The target is the UPF0102 protein MMAR_1812 from Actinomycetes.

Target sequence: MKTLTRMQLGALGEQLAVEHLSGQGLQILTRNWRCRYGELDVIACEAATRTVVFVEVKTRTGDGYGGLAQAVTEGKVRRLRRLAGLWLAGQDRGWAAVRLDVIGVRIGRSANPEITHLMGVG

Starting nanobody, numbered sequentially along the chain: QWQLVESGGGLVQAGGSLRLSCTASGFTSIPNIFGWYRQTAGNEREWVAFIFDDGDADYADSVKGRFTISRDNAKNTVYLQMNSLKPEDTAVYYCAAISFNLVRLSWGQGTPVTVSS

Structure prediction before any mutation:
């Protein structure tokens, strides 16, 4: 409740995003997957449709403008596609569909965080 | 529906070269990623190379320096130039195409490559 460090805030936001994804029926495959081009925050799947979902999580406090919109810029989406492709390269499991999502988590004074989930950003 | 058709496989002696092609049809836009995988009997598919829509490529360590992936977006075609082939490269090679805006990953039928010693 008092002051969280940036690292603590990011970890809380990621955990809340994972709980949100699980509540939607997605299975969490990996968190914080890393390669030479960067990191994917959360990788989840919907087993019935063999869909893998690559999720970027943006955590913020207050009512800052444009944070989530900046996460979906053309350049950031291109980087997410590259990271997703490299993760897929290491998999021995066949997938029928791939999706990129962005989840914004706003942590304010309220006990309930605010979650905005943008599905299929590109 | 996307259709991917591979060609160019065959029998070649170790040290030789082959060039695989894969043509995509039925697409409304170019794929974000073309790739090549390969599969030996009794094993899962192994990633070989990806090429992104900006032309950047990445390779499995086992083929770096010997294989080159390229794409011709006007023809919706991806190529795999395979040089200095080894018996260990023997496999069925599959083309893959990924589109995130269509939420789709598609595979070709495969083209067999045999490298004799």
């Amino acid at each position: 409740m008092k002051t969280l460090t940036r690292m603590q805030l990011g970890a809380l936001g990621e955990q809340l995003a994972v709980e949100h994804l699980s509540g939607q029926g997605l299975q969490i495959l990996t968190r914080n997957w890393r390669c030479r081009y960067g990191e994917l925050d959360v990788i989840a799947c919907e087993a019935a449709t063999r869909t893998v979902v690559f999720v970027e999580v943006k955590t913020r406090t207050g009512d800052g403008y444009g944070g989530l919109a900046q996460a979906v810029t053309e350049g950031k989406v291109r980087r997410l596609r590259r990271l997703a492709g490299l993760w897929l390269a290491g998999q021995d499991r066949g997938w029928a569909a791939v999706r990129l999502d962005v989840i914004g988590v706003r942590i304010g004074r309220s006990a309930n965080p605010e979650i905005t989930h943008l599905m299929g950003v590109g | 529906q996307w259709q991917l058709v591979e060609s160019g496989g065959g029998l070649v002696q170790a040290g030789g070269s082959l060039r695989l092609s894969c043509t995509a049809s039925g697409f409304t836009s170019i794929p974000n990623i073309f790739g090549w995988y390969r599969q030996t009997a009794g094993n899962e598919r192994e990633w070989v190379a990806f090429i992104f829509d900006d032309g950047d490529a990445d390779y499995a360590d086992s083929v770096k320096g010997r294989f080159t992936i390229s794409r011709d977006n006007a023809k919706n075609t991806v190529y795999l130039q395979m040089n200095s082939l080894k018996p260990e490269d023997t496999a069925v090679y599959y083309c893959a195409a990924i589109s995130f805006n269509l939420v789709r990953l598609s595979w070709g039928q495969g083209t067999p490559v045999t490298v004799s010693s």

All structures and effects on binding described here come from computation, not from experiment.

The first mutant changes binder Phe50 to Ile in CDR2 and Phe100 to Met in CDR3, and is predicted to greatly destabilize the complex relative to the starting design, which remains the reference. In that design, Phe50 rests on target Gly85 and Ala89, small helix residues that leave room for a flat ring, while Phe100 sits among target Arg81, Ala84, Val98 and Leu100. The mutant cannot be placed reliably on the target. Loss of aromatic packing is a plausible cause, but the two mutations cannot be weighed separately.

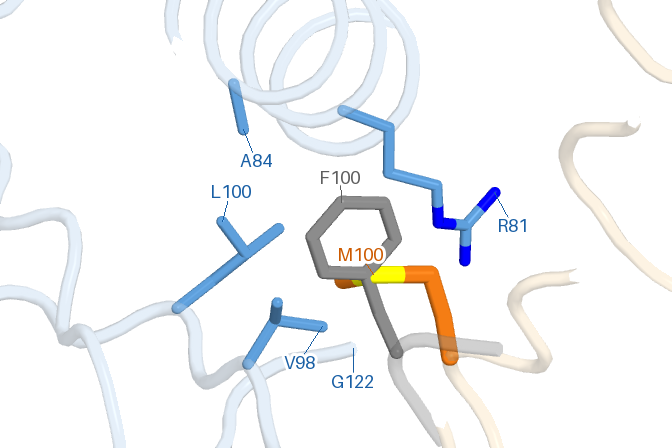
Binder Phe100 to Met, overlaid on the reference pose, with the old side chain gray, the new one orange, and target Arg81, Ala84, Val98, Leu100 and Gly122 blue. Dashes in these pictures mark polar contacts in a single prediction; only those that persist from model to model count as bonds in the text.

Mutating binder Phe52 to Tyr in CDR2 makes the modelled interaction much stronger. Both rings lie against target Arg82, and the new contacts appear nearby: binder Asp53 forms a salt bridge with target Arg81, binder Asp54 meets target Arg78, and the backbone of binder Ala57 hydrogen-bonds to target Arg82. The added hydroxyl may help the acidic loop settle against this arginine-rich helix without sacrificing the ring's packing. This mutant becomes the reference.

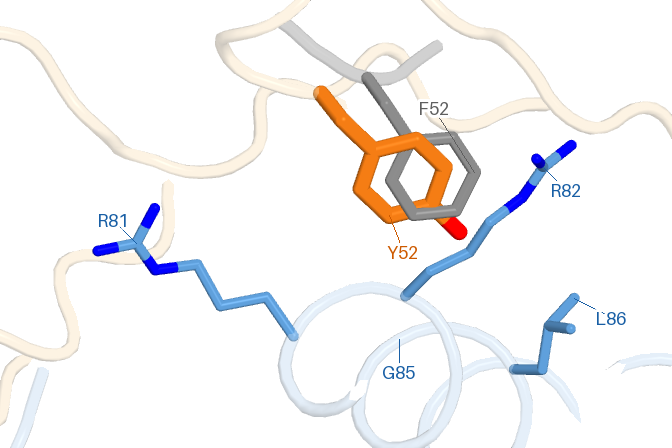
Binder Phe52 to Tyr, beside target Arg81, Arg82, Gly85 and Leu86.

With Ser99 changed to Thr in CDR3, the nanobody is expected to be a weaker binder. The serine only grazes target Val98, and the threonine makes no persistent contact with the target, so the contacts explain little. A branched side chain might disturb the loop next to binder Phe100. Ser99 is retained.

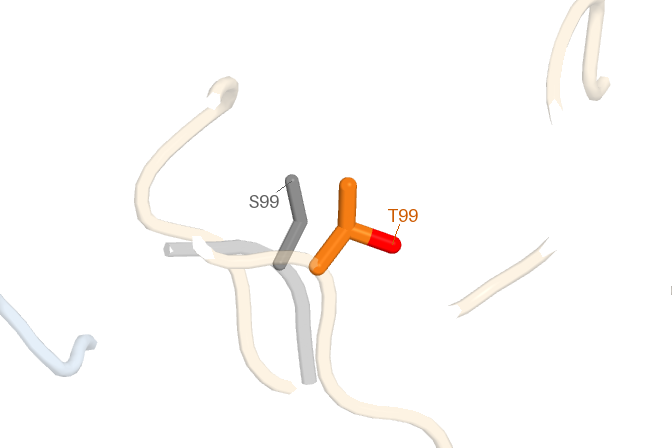
Binder Ser99 to Thr, with no target residue close enough to be shown.

Changing binder Asn32 to Asp in CDR1 leaves predicted binding about the same. The aspartate keeps the packing against target Arg81 and adds a salt bridge to it, while the hydrogen bond from the backbone of binder Ala57 to target Arg82 disappears. An ion pair at a protein surface may do little more than repay the cost of displacing water from its charges. The mutation is not kept.

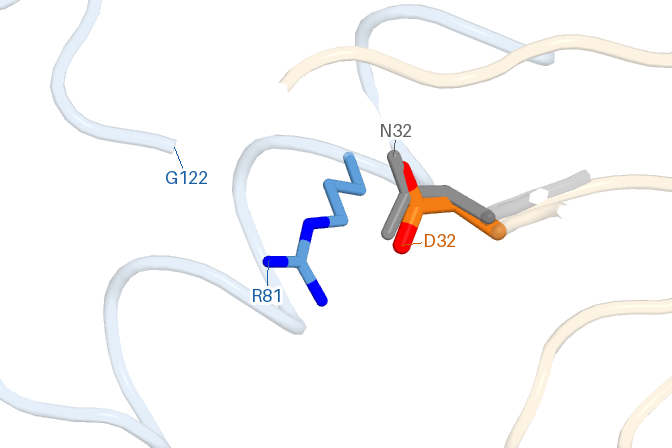
Binder Asn32 to Asp, with target Arg81 and Gly122.

The mutation of binder Leu105 to Val in CDR3 is predicted to diminish binding sharply. Leu105 leans on target Trp95 and makes a backbone-to-backbone hydrogen bond with target Ala96, whereas the mutant has no dependable binding pose. Valine is also hydrophobic, but it is shorter and branches closer to the main chain, so it may fail to reach the tryptophan or may strain the backbone pairing. The reference keeps Leu105.

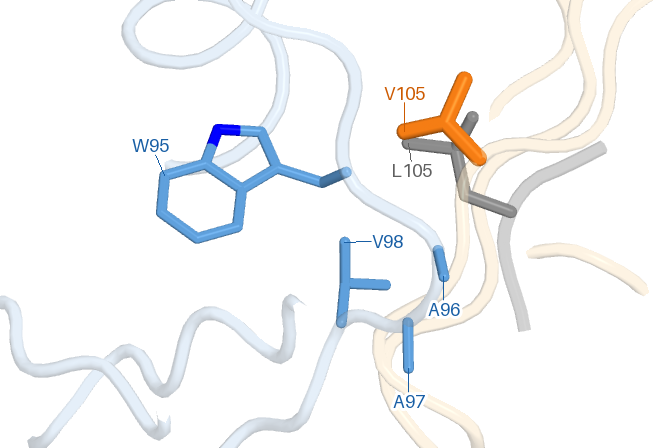
Binder Leu105 to Val, overlaid on the reference pose, with target Trp95, Ala96, Ala97 and Val98.

Together, binder Asp58 to Glu in CDR2 and Val103 to Gln in CDR3 are predicted to stabilize the complex. Asp58 forms a salt bridge with target Arg82 and touches target Leu86. Glu58, longer by one methylene, keeps both contacts, adds a salt bridge to target Arg36, and both packs against and hydrogen-bonds to target Tyr37. Gln103 lies against target Arg99 as the valine does, and its backbone now pairs with that of target Val98.

Elsewhere, binder Tyr52 gains a hydrogen bond to the backbone of target Arg82. Binder Asp53 loses its salt bridge to target Arg81, binder Ala57 its hydrogen bond to target Arg82, and binder Phe100 a contact with target Arg99. The longer reach of the acid and the added pairing along the target strand could each contribute, and neither mutation can be credited alone. Both are carried into the new reference.

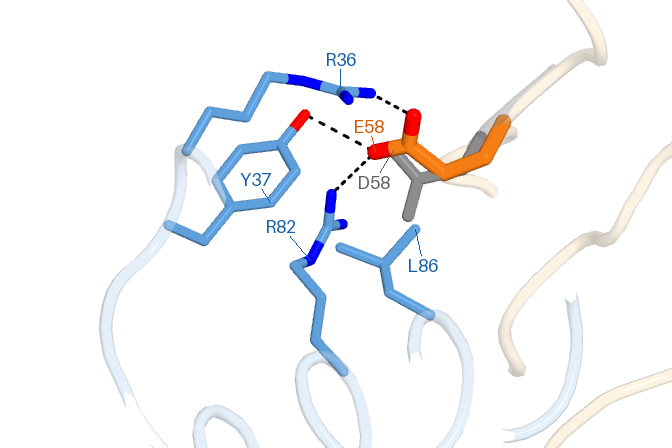
Binder Asp58 to Glu, among target Arg36, Tyr37, Arg82 and Leu86.

When binder Asp56 is mutated to Val in CDR2, the modelled interaction is essentially unchanged. Valine still packs against target Arg82 but cannot form the aspartate's salt bridge, and binder Glu58 also loses its bridge to that arginine. This suggests that these charge pairs add little net stability while the packing persists. The reference stays as it is.

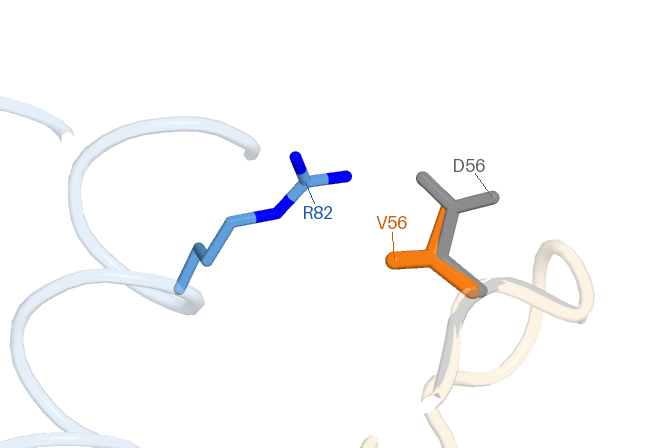
Binder Asp56 to Val, next to target Arg82.

A mutant combining binder Asn32 to Asp with Asp56 to Val is expected to bind about as well as the reference. It gains a salt bridge to target Arg81 and gives up one to target Arg82, with packing preserved at both positions. Binder Phe100 also picks up a contact with target Phe54. Since each mutation is neutral when tried alone, there is no need to suppose that a gain cancels a loss. Neither is adopted.

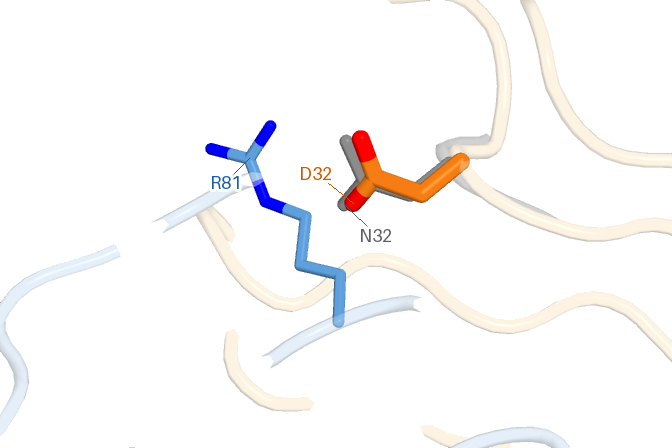
Binder Asn32 to Asp in the double mutant, with target Arg81.

Pairing binder Ser29 to Gly in CDR1 with Asp56 to Val has no appreciable effect on predicted binding. Position 29 makes no lasting contact with the target as either residue, and Val56 again keeps the packing on target Arg82 without the salt bridge. Any flexibility the glycine adds seems to matter little to the interface, and the pair is set aside.

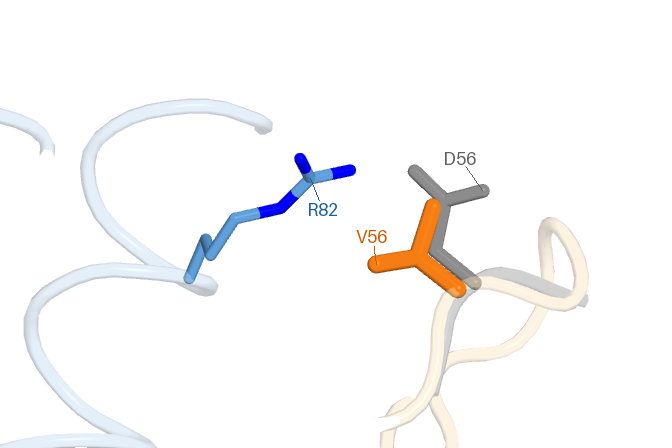
Binder Asp56 to Val, shown against target Arg82.

Binder Pro31 to Phe in CDR1, also combined with Asp56 to Val, is predicted neither to stabilize nor to destabilize the complex. Neither the proline nor the phenylalanine steadily engages the target. Target Arg82 stays in contact with binder position 56 and loses its salt bridges to binder Asp56 and Glu58, but gains one to binder Asp54. The acids of CDR2 thus appear partly able to stand in for one another. The reference is unchanged.

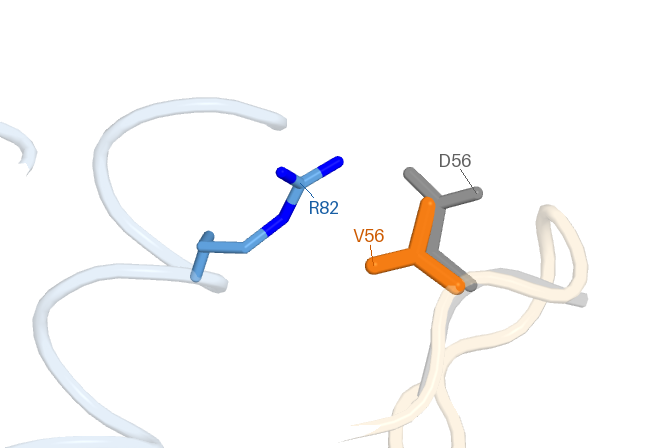
Binder Asp56 to Val and the neighbouring target Arg82.

Reverting binder Tyr52 to Phe and Gln103 to Val makes the modelled interaction weaker. Packing against target Arg82 and Arg99 survives, but the hydrogen bonds to the backbones of target Arg82 and Val98 are lost, as is the contact between binder Leu105 and target Trp95. Phenylalanine lacks the hydroxyl needed for the first bond. The second involves only main-chain atoms, so residue 103 probably acts through the shape of the loop. The cost cannot be divided between the mutations, and Tyr52 and Gln103 both stay.

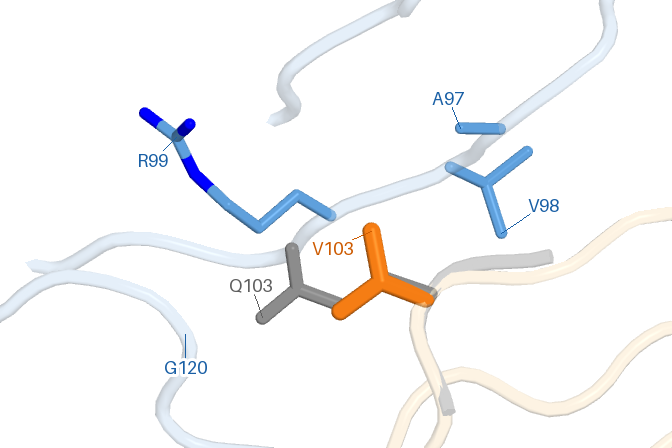
Binder Gln103 to Val, with target Ala97, Val98, Arg99 and Gly120.

With both Ser29 to Gly and Pro31 to Phe, the nanobody is expected to be neither a stronger nor a weaker binder. These CDR1 positions have no consistent target partner before or after mutation, which probably explains why such different side chains are tolerated. Neither change is carried forward.

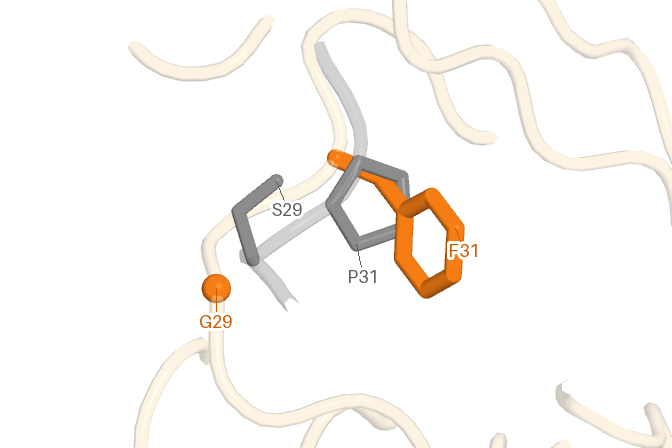
Binder Ser29 to Gly and Pro31 to Phe, with no target residue near enough to be drawn.

Mutating binder Tyr52 to Leu and Phe100 to Asp is predicted to severely destabilize the complex. No reliable pose emerges, so the explanation rests on the contacts of the reference. Leucine offers target Arg82 neither a ring nor a hydroxyl. Aspartate would put a charge beside target Ala84, Val98 and Leu100, a penalty that nearby target Arg81 may not offset. Either mutation could be responsible, and both are discarded.

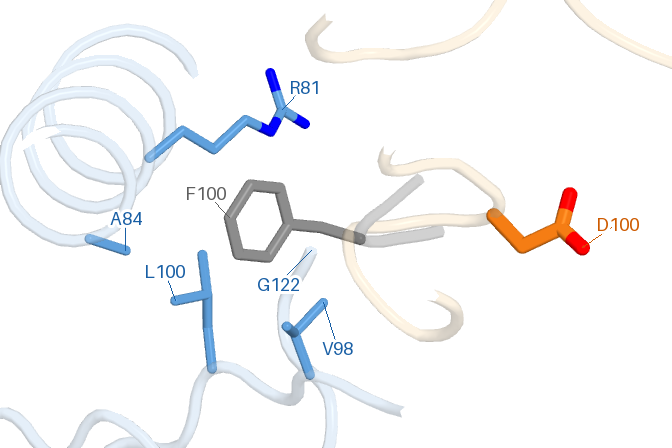
Binder Phe100 to Asp, overlaid on the reference pose, with target Arg81, Ala84, Val98, Leu100 and Gly122.

For binder Asn32 to Asp together with Asp56 to Ile, the modelled interaction holds steady. Asp32 forms its salt bridge with target Arg81, Ile56 packs against target Arg82 without the former charge pair, and binder Phe100 gains a contact with target Phe54. Isoleucine behaves much like valine here, consistent with a position that does not need a charge. The mutant is not retained.

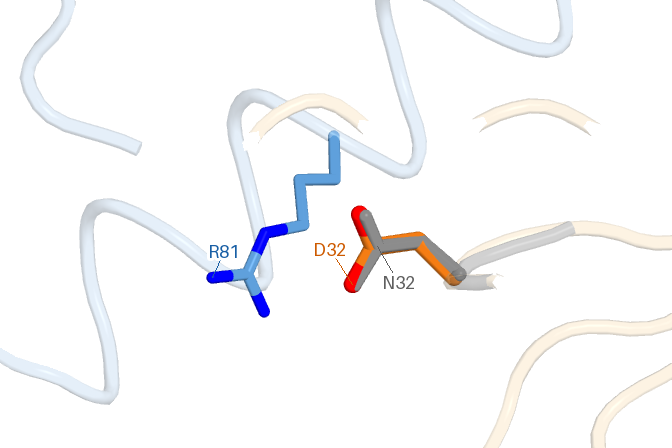
Binder Asn32 to Asp, beside target Arg81.

Combining binder Asn32 to Asp with Asn101 to Ala in CDR3 is predicted neither to boost nor to diminish binding. The salt bridge from Asp32 to target Arg81 appears again, while residue 101 only brushes target Gly122 as either asparagine or alanine. The reference keeps both asparagines.

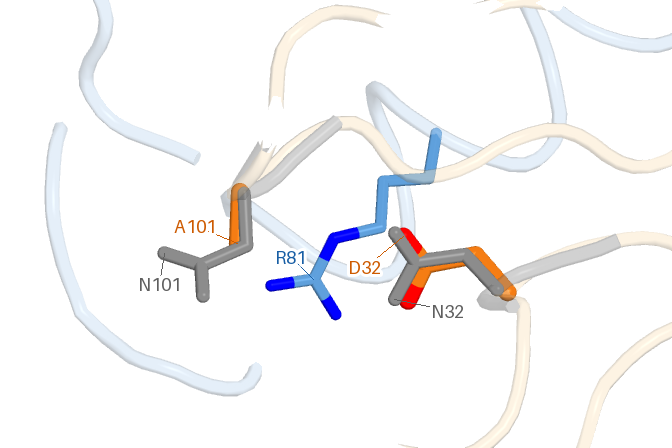
Binder Asn32 to Asp and Asn101 to Ala, with target Arg81.

A mutant carrying only Phe100 to Gln is expected to be a far weaker binder. The ring's contacts with target Arg81, Ala84, Val98 and Leu100 give way to a complex that cannot be modelled with confidence. Here the effect belongs to binder position 100 alone. A flexible, polar amide is probably a poor substitute for a broad ring on this largely nonpolar patch, a reading also compatible with the methionine and aspartate double mutants. Phe100 is kept.

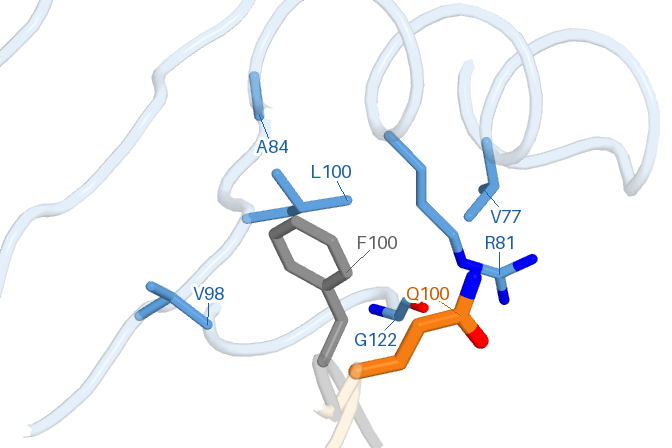
Binder Phe100 to Gln, overlaid on the reference pose, with target Val77, Arg81, Ala84, Val98, Leu100 and Gly122.

Binder Asn32 to Asp, now made alone in the reference containing Glu58 and Gln103, leaves the predicted stability of the complex about the same. The aspartate adds a salt bridge to its packing on target Arg81, this time with no contact lost elsewhere. The bridge itself therefore seems to be worth little, and the mutation is not adopted.

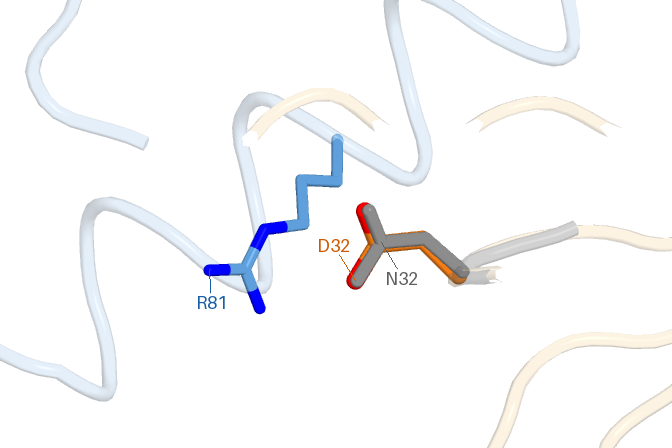
Binder Asn32 to Asp as a single mutation, with target Arg81.

On its own, binder Asn101 to Ala makes no clear difference to modelled binding. Both residues have only a glancing contact with target Gly122, and a new contact between binder Leu105 and target Leu88 brings no evident benefit. The amide appears dispensable despite adjoining binder Phe100. The reference is not replaced.

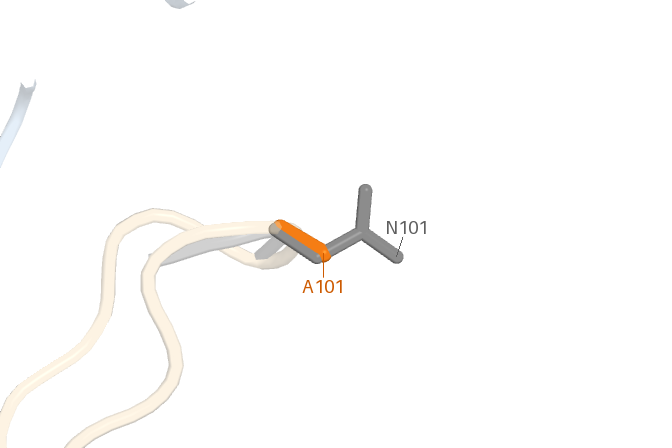
Binder Asn101 to Ala, with no target residue close enough to appear.

The single mutation of binder Pro31 to Phe is expected to leave binding much as it is. Neither residue holds a contact with the target, so the ring presumably has nothing to add. Binder Leu105 loses its packing against target Trp95 without apparent cost, which suggests that this contact alone does not explain the large effect of Leu105 to Val. Pro31 stays.

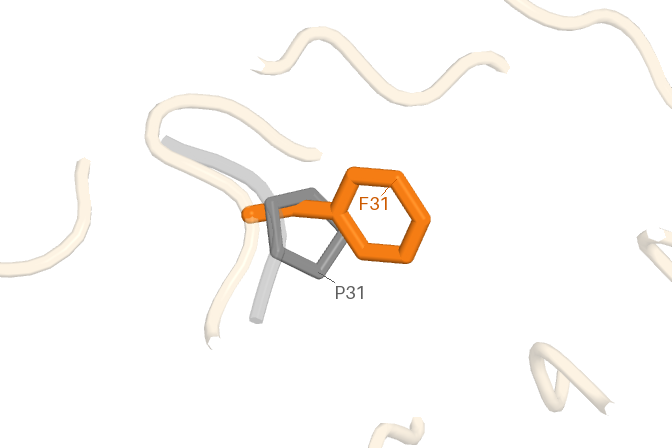
Binder Pro31 to Phe, with no target residue within drawing range.

The best design overall carries Phe52 to Tyr, Asp58 to Glu and Val103 to Gln. It is predicted to be a much stronger binder than the starting nanobody, and its interface is modelled with moderate confidence.

Final sequence: QWQLVESGGGLVQAGGSLRLSCTASGFTSIPNIFGWYRQTAGNEREWVAFIYDDGDAEYADSVKGRFTISRDNAKNTVYLQMNSLKPEDTAVYYCAAISFNLQRLSWGQGTPVTVSS

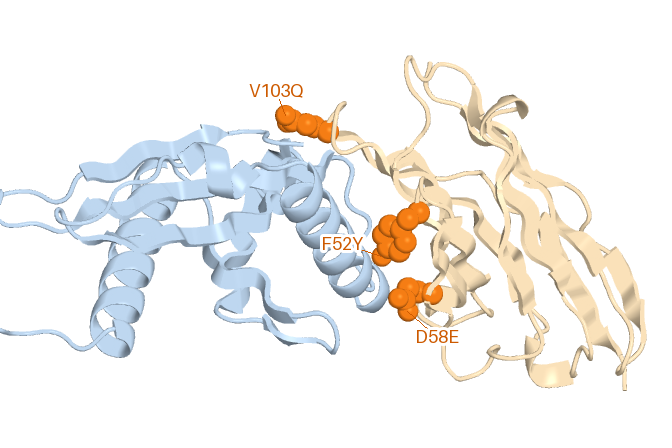
The whole final complex, with the target pale blue, the binder pale orange, and side chains that differ from the start as orange spheres.

Against this target, the predictions favor a binder that covers the helix around target Arg81 to Ala89 with aromatic rings and pairs its CDR3 backbone with target Ala96 and Val98. In CDR3 they favor Phe100 on the nonpolar patch between helix and strand, Leu rather than Val at 105, and Ser rather than Thr at 99. In CDR2 they favor Tyr52, which both packs against target Arg82 and hydrogen-bonds to its backbone. Binder Glu58, reaching target Arg36 and Tyr37, and binder Gln103, running along the target strand, are favored as a pair. Binder Phe50 and framework Trp47 cover small helix residues, although their individual contributions are untested.

The changes to avoid, according to the predictions, are replacing the ring at binder position 100, removing the hydroxyl at 52, and placing beta-branched residues at 99 or 105. Little is expected from adding a salt bridge at binder position 32, exchanging the acid at 56 for an aliphatic residue, or making the tested changes at the peripheral positions 29, 31 and 101.